# Editing a nanobody against a DUF2007 domain-containing protein

The target was a DUF2007 domain-containing protein from a Rikenellaceae bacterium, and the sequence used may represent just one domain of it.

Target sequence: MKDTKMDSTSLIALARFDRAEQLAVARSILDNANIDSVVRNEYTATILPLGDNFAAELMVREEDAARASRLLRDFIKGI

Starting nanobody: EVQLVESGGGLVQPGGSLRLSCVGSGRTSSITSMGWYRQAPGQEPEFLARIYRAGIAVYADSVKGRFTISRDLAKSTVYLQMDYLKPEDTAVYYCNALDVNYDEEAWGQGTQVTVSS

The two are predicted to dock like this:
């Protein structure tokens, strides 16, 4: 498994996920295609765990954004 | 380049099943995912299912529970098993392959599926 390291490269948000397992699958799809990604968690108010408080953005290098979007197009539509 | 050939279409009664096949040839080793779409006359193409290299499968809500996408790991072949077919499933079914690293998208010629008594 390749370690992903994002330095001074410009990052673009591809998509927002409100379920951690779906984010993990999306990252696995990108990794299998050799597209580095990082997760940017949004700050949310703490609530008792009755609902889904997970909110995260999947970020990629600007140069990979078109490829990543195309790769995930149908995945995002199906979730 | 990649070439795709669909097969397995035909006439089936409501409630019946069909299995579509799509065989890829050419530069298939860099394909990142393969999927199925359909188009009925006068309609926009509709996404049905996609399977990624890691084996992950994604489905449109309209076909979840009735259609299953799968692949043959020894070949660049993808299948669509279609169960509990309805007249509304009548369309031309197209196979699609995506190679994001070469910025290529390939489509098959389509295979007709007709669900009628």
């Amino acid at each position: 498994m390749k370690d992903t390291k994002m330095d001074s490269t410009s990052l673009i948000a591809l998509a927002r996920f409100d379920r951690a397992e779906q984010l993990a699958v999306a990252r696995s799809i990108l990794d299998n295609a050799n597209i580095d990604s990082v997760v940017r968690n949004e700050y949310t108010a703490t609530i008792l765990p009755l609902g889904d408080n997970f909110a995260a953005e999947l970020m990629v290098r600007e140069e990979d954004a078109a490829r990543a979007s195309r790769l995930l197009r149908d995945f995002i539509k199906g979730i | 380049e990649v070439q795709l050939v669909e097969s397995g279409g035909g006439l089936v009664q409501p409630g019946g099943s069909l299995r579509l096949s799509c065989v890829g040839s050419g530069r298939t080793s860099s394909i990142t995912s393969m999927g199925w779409y359909r188009q009925a006359p006068g309609q926009e193409p509709e996404f049905l299912a996609r399977i990624y290299r890691a084996g992950i499968a994604v489905y449109a809500d309209s076909v979840k529970g009735r259609f299953t996408i799968s692949r043959d790991l020894a070949k660049s072949t993808v299948y669509l098993q279609m169960d509990y077919l309805k007249p509304e499933d009548t369309a031309v079914y197209y196979c699609n392959a995506l190679d994001v690293n070469y910025d290529e998208e390939a489509w098959g010629q389509g295979t007709q599926v007709t669900v009628s008594s």

The site was mostly helical, with one stretch running from Val25 to Ala33 and another from Ala66 to Gly78. It offered hydrophobic side chains, including Ile29, Leu71 and Phe75, alongside charged ones, including Arg67, Arg70, Arg73 and Asp74.

Residues are numbered sequentially along each chain, not by an antibody scheme. Nothing was measured in a lab: every structure and outcome came from a prediction model. Each trial edited the best design so far, called the reference, and was compared with it.

## Trial 1

In the binder's CDR2, tyrosine 52 was changed to isoleucine. The tyrosine lay against the target's Ile29, Leu71 and Phe75 and hydrogen-bonded to the backbone of the latter two. The variant was a far poorer predicted binder and was dropped. The model could not place it reliably. Isoleucine is hydrophobic but has neither the ring nor the hydroxyl, so greasiness alone was apparently insufficient.

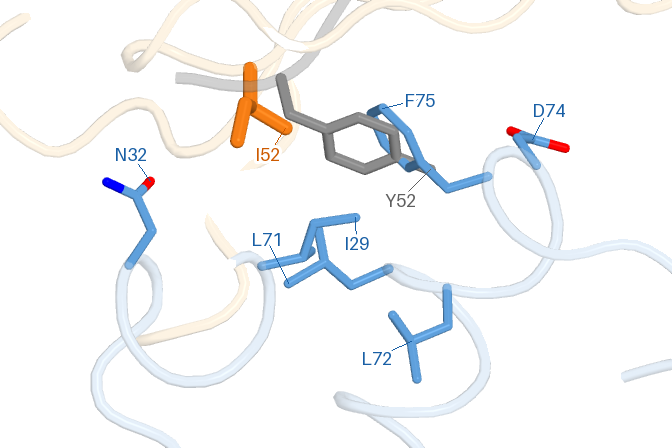
Tyrosine 52 to isoleucine near Ile29, Leu71 and Phe75, with the old side chain gray, the new one orange and target residues blue. Here and below, any dashes link polar atoms that lie close in one sampled model; the discussion ignores those that don't recur across predictions.

## Trial 2

Alanine 57, a CDR2 residue with no persistent target contact, became threonine. By the model, this design was more likely to bind, and it became the reference. Threonine made no lasting contact either, so the interface did not explain the gain. A β-branched residue might steady the local backbone, but that is conjecture.

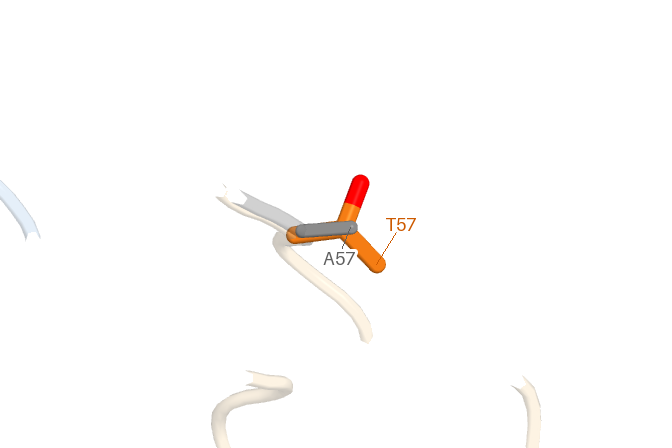
Alanine 57 to threonine, with no target residue near enough to draw.

## Trial 3

The edit was valine 100 to alanine in CDR3, where the valine rested on the target's Arg67, Arg70 and Leu71. Predicted binding was poorer, and valine stayed. Ala100 made only a backbone hydrogen bond to Arg67, and the binder's Asn101 lost its bond to that arginine. The binder's Phe47 gained contact with Lys77, and its Asp103 a backbone hydrogen bond to Arg70, but these evidently did not replace the valine's nonpolar packing.

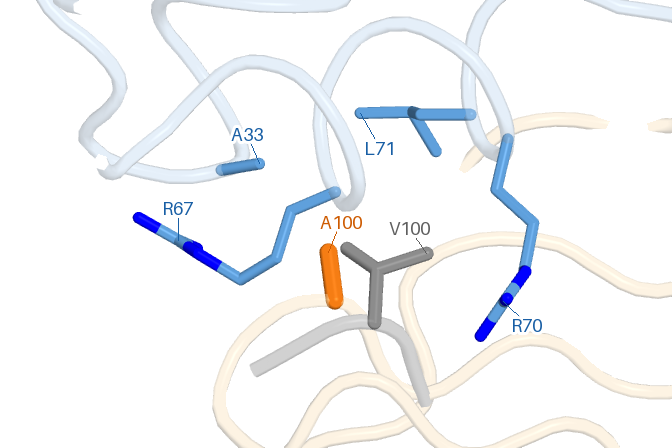
Valine 100 to alanine, with the target's Ala33, Arg67, Arg70 and Leu71.

## Trial 4

Also in CDR3, leucine 98, which leaned on the target's Arg70, was changed to threonine. The model judged the variant less likely to bind, so it was set aside. The nanobody adopted a different pose, in which Thr98 had no consistent contact. Threonine was probably too short to reach the aliphatic stem of the arginine.

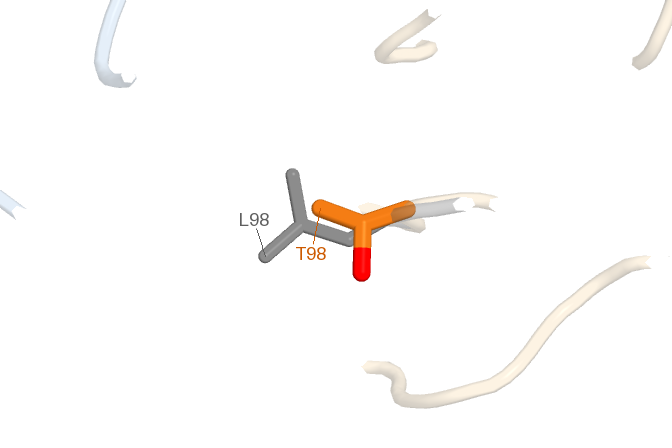
Leucine 98 to threonine in superposed binders, with no target residue near enough to draw.

## Trial 5

This trial took isoleucine 56 to leucine. The CDR2 isoleucine sat against the target's Val25 and Ile29. The result was a much poorer predicted binder, and the reference stood. No trustworthy pose emerged. Since the two residues are isomers, shape was the likely issue: moving the branch point could spoil the fit to this hydrophobic patch or alter the local backbone.

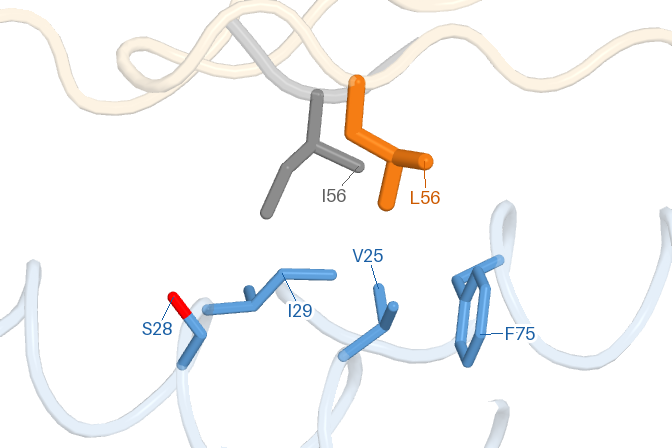
Isoleucine 56 to leucine, beside the target's Val25, Ser28, Ile29 and Phe75.

## Trial 6

Tyrosine 59 in CDR2, which only grazed the target's Gly78, was changed to tryptophan. The design came out far less likely to bind, by the model, and was discarded. Tryptophan brushed Gly78 just as lightly, leaving the drop unexplained by contacts. The larger ring may have disturbed the nanobody itself.

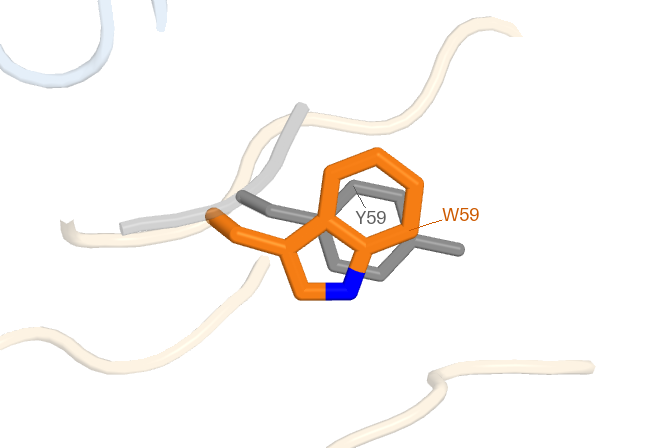
Tyrosine 59 to tryptophan, with no target residue close enough to appear.

## Trial 7

The binder's tyrosine 52, which bridged Ile29, Leu71 and Phe75 and bonded to the target backbone, became histidine. Predicted binding fell sharply, and tyrosine was retained. The pose shifted and His52 touched only Ile29. Elsewhere the binder's Ile56 lost Val25, Val58 lost Gly78, and Leu98 lost Arg70. The smaller, more polar ring presumably could not reach the tyrosine's backbone partners, and the surrounding interface loosened.

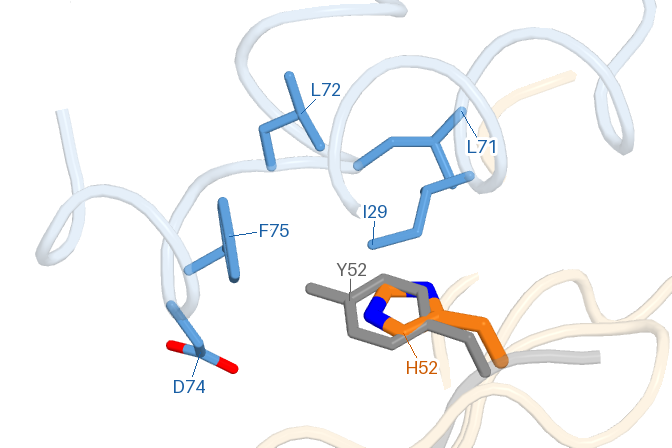
Tyrosine 52 to histidine, among the target's Ile29, Leu71, Asp74 and Phe75.

## Trial 8

Asparagine 101 in CDR3, hydrogen-bonded to the target's Arg67, was changed to aspartate. This made a poorer predicted binder, which was not kept. Asp101 did form a salt bridge with Arg67, and the binder's Ala54 gained contact with Asn32, but Tyr52 no longer packed against Phase75's ring. An exposed ion pair often yields little because both partners must shed water, and here it may not have offset the lost packing on Phe75.

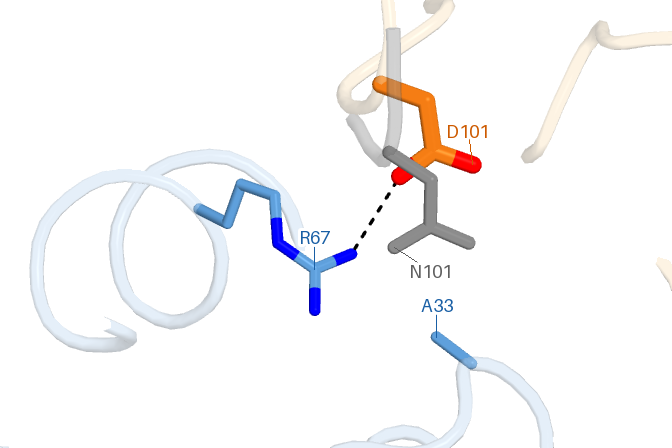
Asparagine 101 to aspartate, with the target's Ala33 and Arg67.

## Trial 9

In CDR2, alanine 54 was changed to histidine. The alanine made only glancing contact with the target's Asn32. By the model, binding became far less likely, so the reference was unchanged. The complex could not be modelled with confidence. A bulky, rigid ring may have been hard to accommodate so near the target helix.

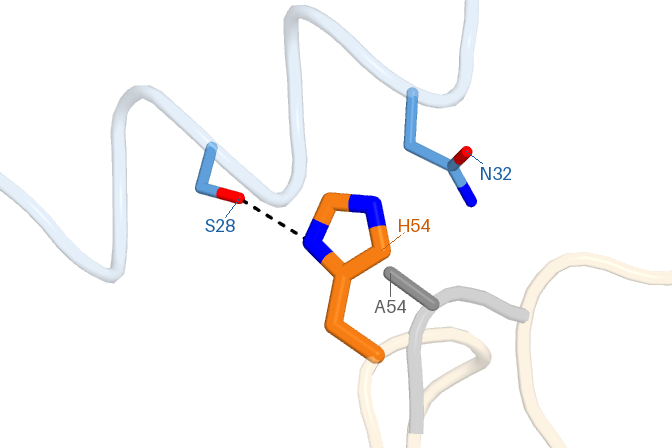
Alanine 54 to histidine, facing the target's Ser28 and Asn32.

## Trial 10

The edit was tyrosine 52 to arginine, at the binder position wedged among the target's Ile29, Leu71 and Phe75. The variant was a far poorer predicted binder and went no further. Its placement was uncertain. Arginine has length and hydrogen-bond donors, but it would bring a positive charge into hydrophobic surroundings, probably at a heavy cost.

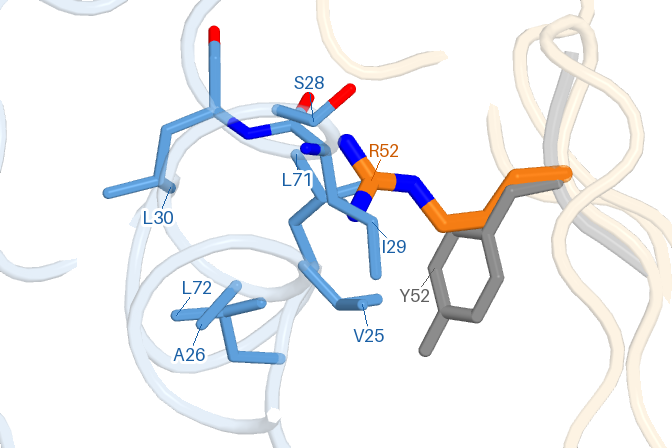
Tyrosine 52 to arginine in superposed designs, with target residues including Val25, Ile29, Leu71 and Leu72.

## Trial 11

The binder's alanine 54, just within reach of the target's Asn32, was changed to asparagine. The model rated this design more likely to bind, and it took over as the reference, with Thr57 still in place. Asn54 hydrogen-bonded to Ser28 and packed against Asn32. A compact amide seemed to suit this polar edge, reaching further than alanine without the bulk of histidine.

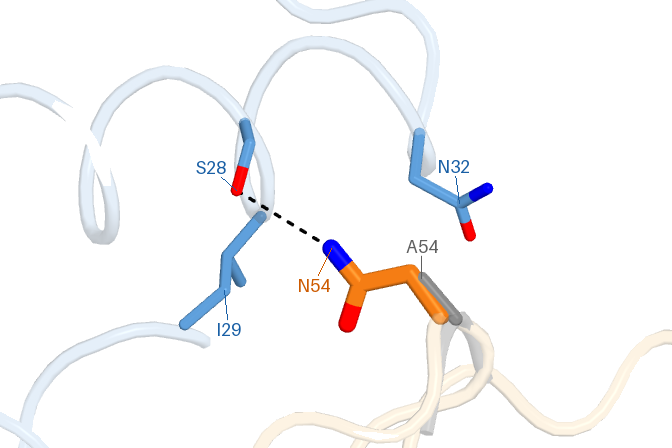
Alanine 54 to asparagine, beside the target's Ser28, Ile29 and Asn32.

## Trial 12

Here the binder's tyrosine 52 became proline, replacing the side chain that contacted Ile29 and both packed on and bonded to Leu71 and Phe75. The design was much less likely to bind, by the model, and was rejected. No dependable pose was found. Proline lacks the tyrosine's reach and hydroxyl, and its constrained backbone may also have distorted CDR2.

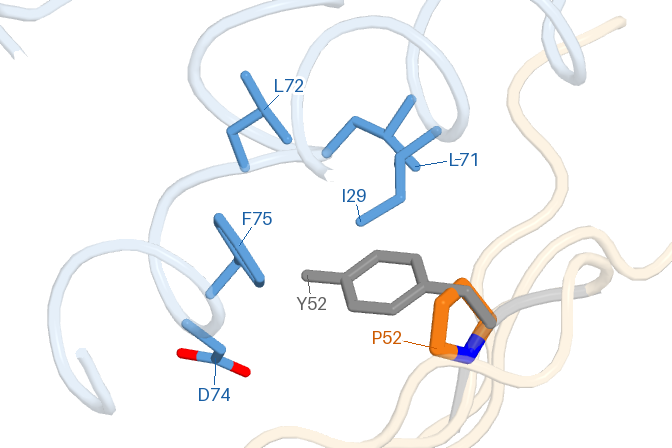
Tyrosine 52 to proline in superposed designs, with the target's Ile29, Leu71, Asp74 and Phe75.

## Trial 13

The binder's tyrosine 52, with its ring against the target's Ile29, Leu71 and Phe75, was changed to valine. A far poorer predicted binder resulted, and the tyrosine stayed. The model settled on no convincing complex. Like isoleucine, valine presumably left space unfilled and offered no side-chain hydrogen bond to the target backbone.

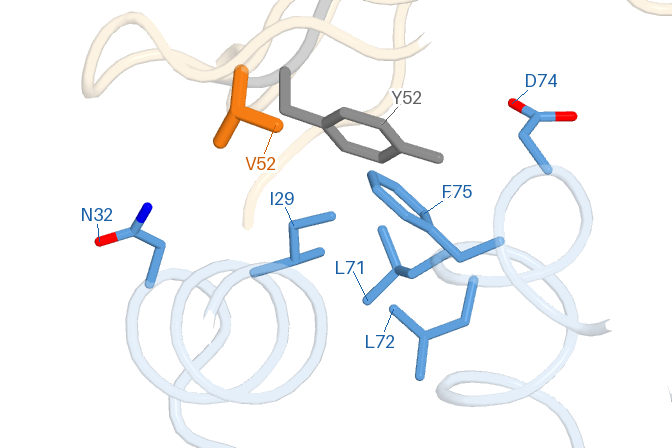
Tyrosine 52 to valine, near the target's Ile29, Asn32, Leu71 and Phe75.

## Trial 14

Arginine 53 in CDR2 was changed to lysine. The arginine hydrogen-bonded to both the side chain and backbone of the target's Asn32. Binding was less likely, by the model, and the edit was not carried forward. Lys53 hardly reached Asn32, and the binder's Lys64 lost its bond to the Gly78 backbone. With charge preserved, the likely difference was arginine's longer reach and broad guanidinium group, which can engage several acceptors at once.

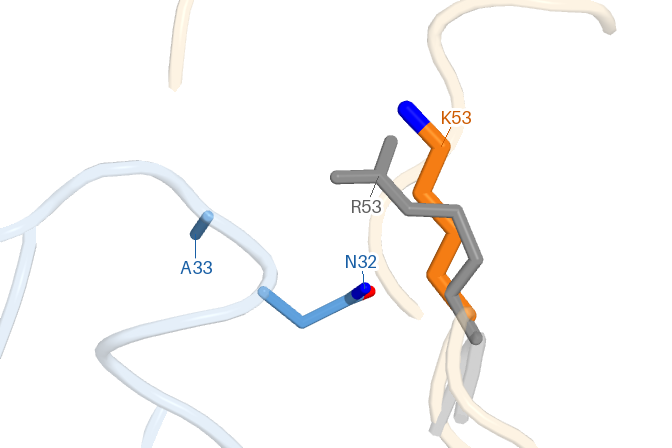
Arginine 53 to lysine, with the target's Asn32 and Ala33.

## Trial 15

The binder's leucine 98, resting on the target's Arg70, was changed to tyrosine. This gave a better predicted binder, which became the reference. Tyr98 kept Arg70, added packing on Leu71 and hydrogen-bonded to the Arg67 backbone. The longer side chain probably covered more of the helix while anchoring its hydroxyl, consistent with the loss seen for the shorter threonine.

Other binder residues adjusted. Tyr37 gained packing on Asp74, Phe47 on Lys77, and Val100 on Ala33 in place of Leu71. Asn101 lost its bond to Arg67, and Glu105 gave up a salt bridge to Arg70.

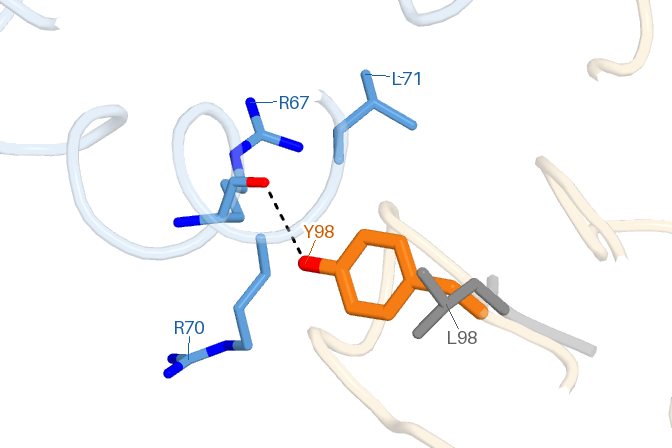
Leucine 98 to tyrosine, against the target's Arg67, Arg70 and Leu71.

## Trial 16

Glutamate 105 in CDR3, salt-bridged to the target's Arg73, was changed to alanine. The model found the variant far less likely to bind, and glutamate was kept. The pose was no longer well defined. Arg73 also lay near the binder's Arg50, so the acid may have been needed to temper that repulsion as well as to hold the target.

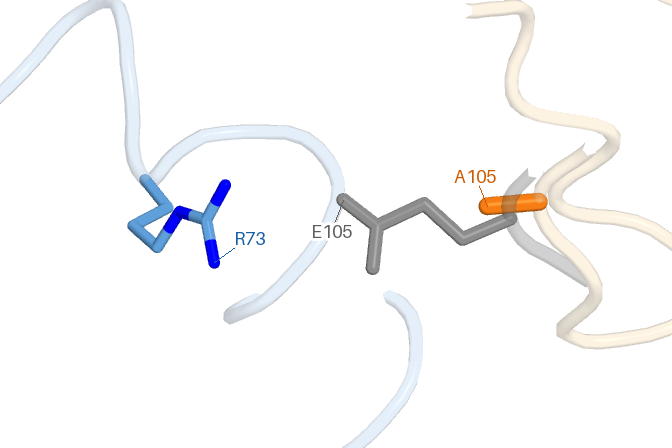
Glutamate 105 to alanine, with the target's Arg73.

## The resulting design

The best design came from trial 15 and carried three edits: alanine 57 to threonine, alanine 54 to asparagine and leucine 98 to tyrosine. It was a far better predicted binder than the start, with a confidently modelled interface.

Final nanobody: EVQLVESGGGLVQPGGSLRLSCVGSGRTSSITSMGWYRQAPGQEPEFLARIYRNGITVYADSVKGRFTISRDLAKSTVYLQMDYLKPEDTAVYYCNAYDVNYDEEAWGQGTQVTVSS

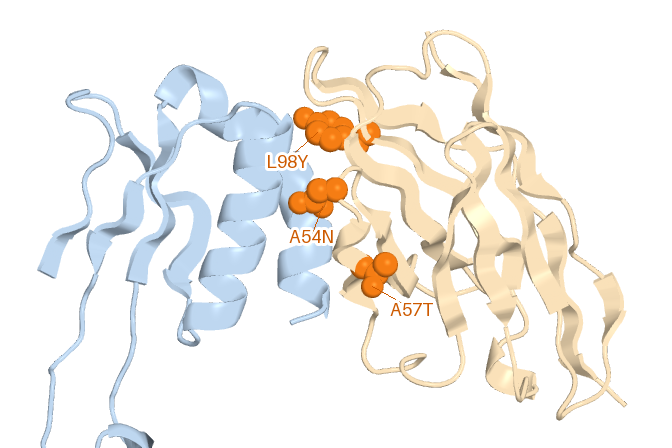
The final complex, with the target pale blue, the binder pale orange and the side chains that differ from the start as orange spheres.

## What this target wants

The predictions favored tyrosines that both packed on the target and hydrogen-bonded to its backbone: the binder's Tyr52 at Ile29, Leu71 and Phe75, and Tyr98 at Arg67, Arg70 and Leu71. Around them, they favored β-branched hydrophobic residues, with Ile56 on Val25 and Ile29, and Val100 on Ala33 and Arg67.

At the polar edge by Ser28 and Asn32, the model preferred the binder's Arg53 and a compact amide at 54. It also favored an acid at 105 facing Arg73, and threonine at 57 for reasons the contacts did not reveal. The binder's Tyr37, Phe47 and Arg50 surrounded Asp74, Val58 covered Phe75, and Asp103 paired with Arg70, though none of these binder positions was edited.

The predictions argued against replacing Tyr52, shrinking 98 or 100, removing the charge at 105, or introducing bulky rings at 54 and 59. Even leucine at 56, lysine at 53 and a new salt bridge from 101 lowered predicted binding, suggesting that precise fit mattered more here than chemical resemblance or an extra ion pair.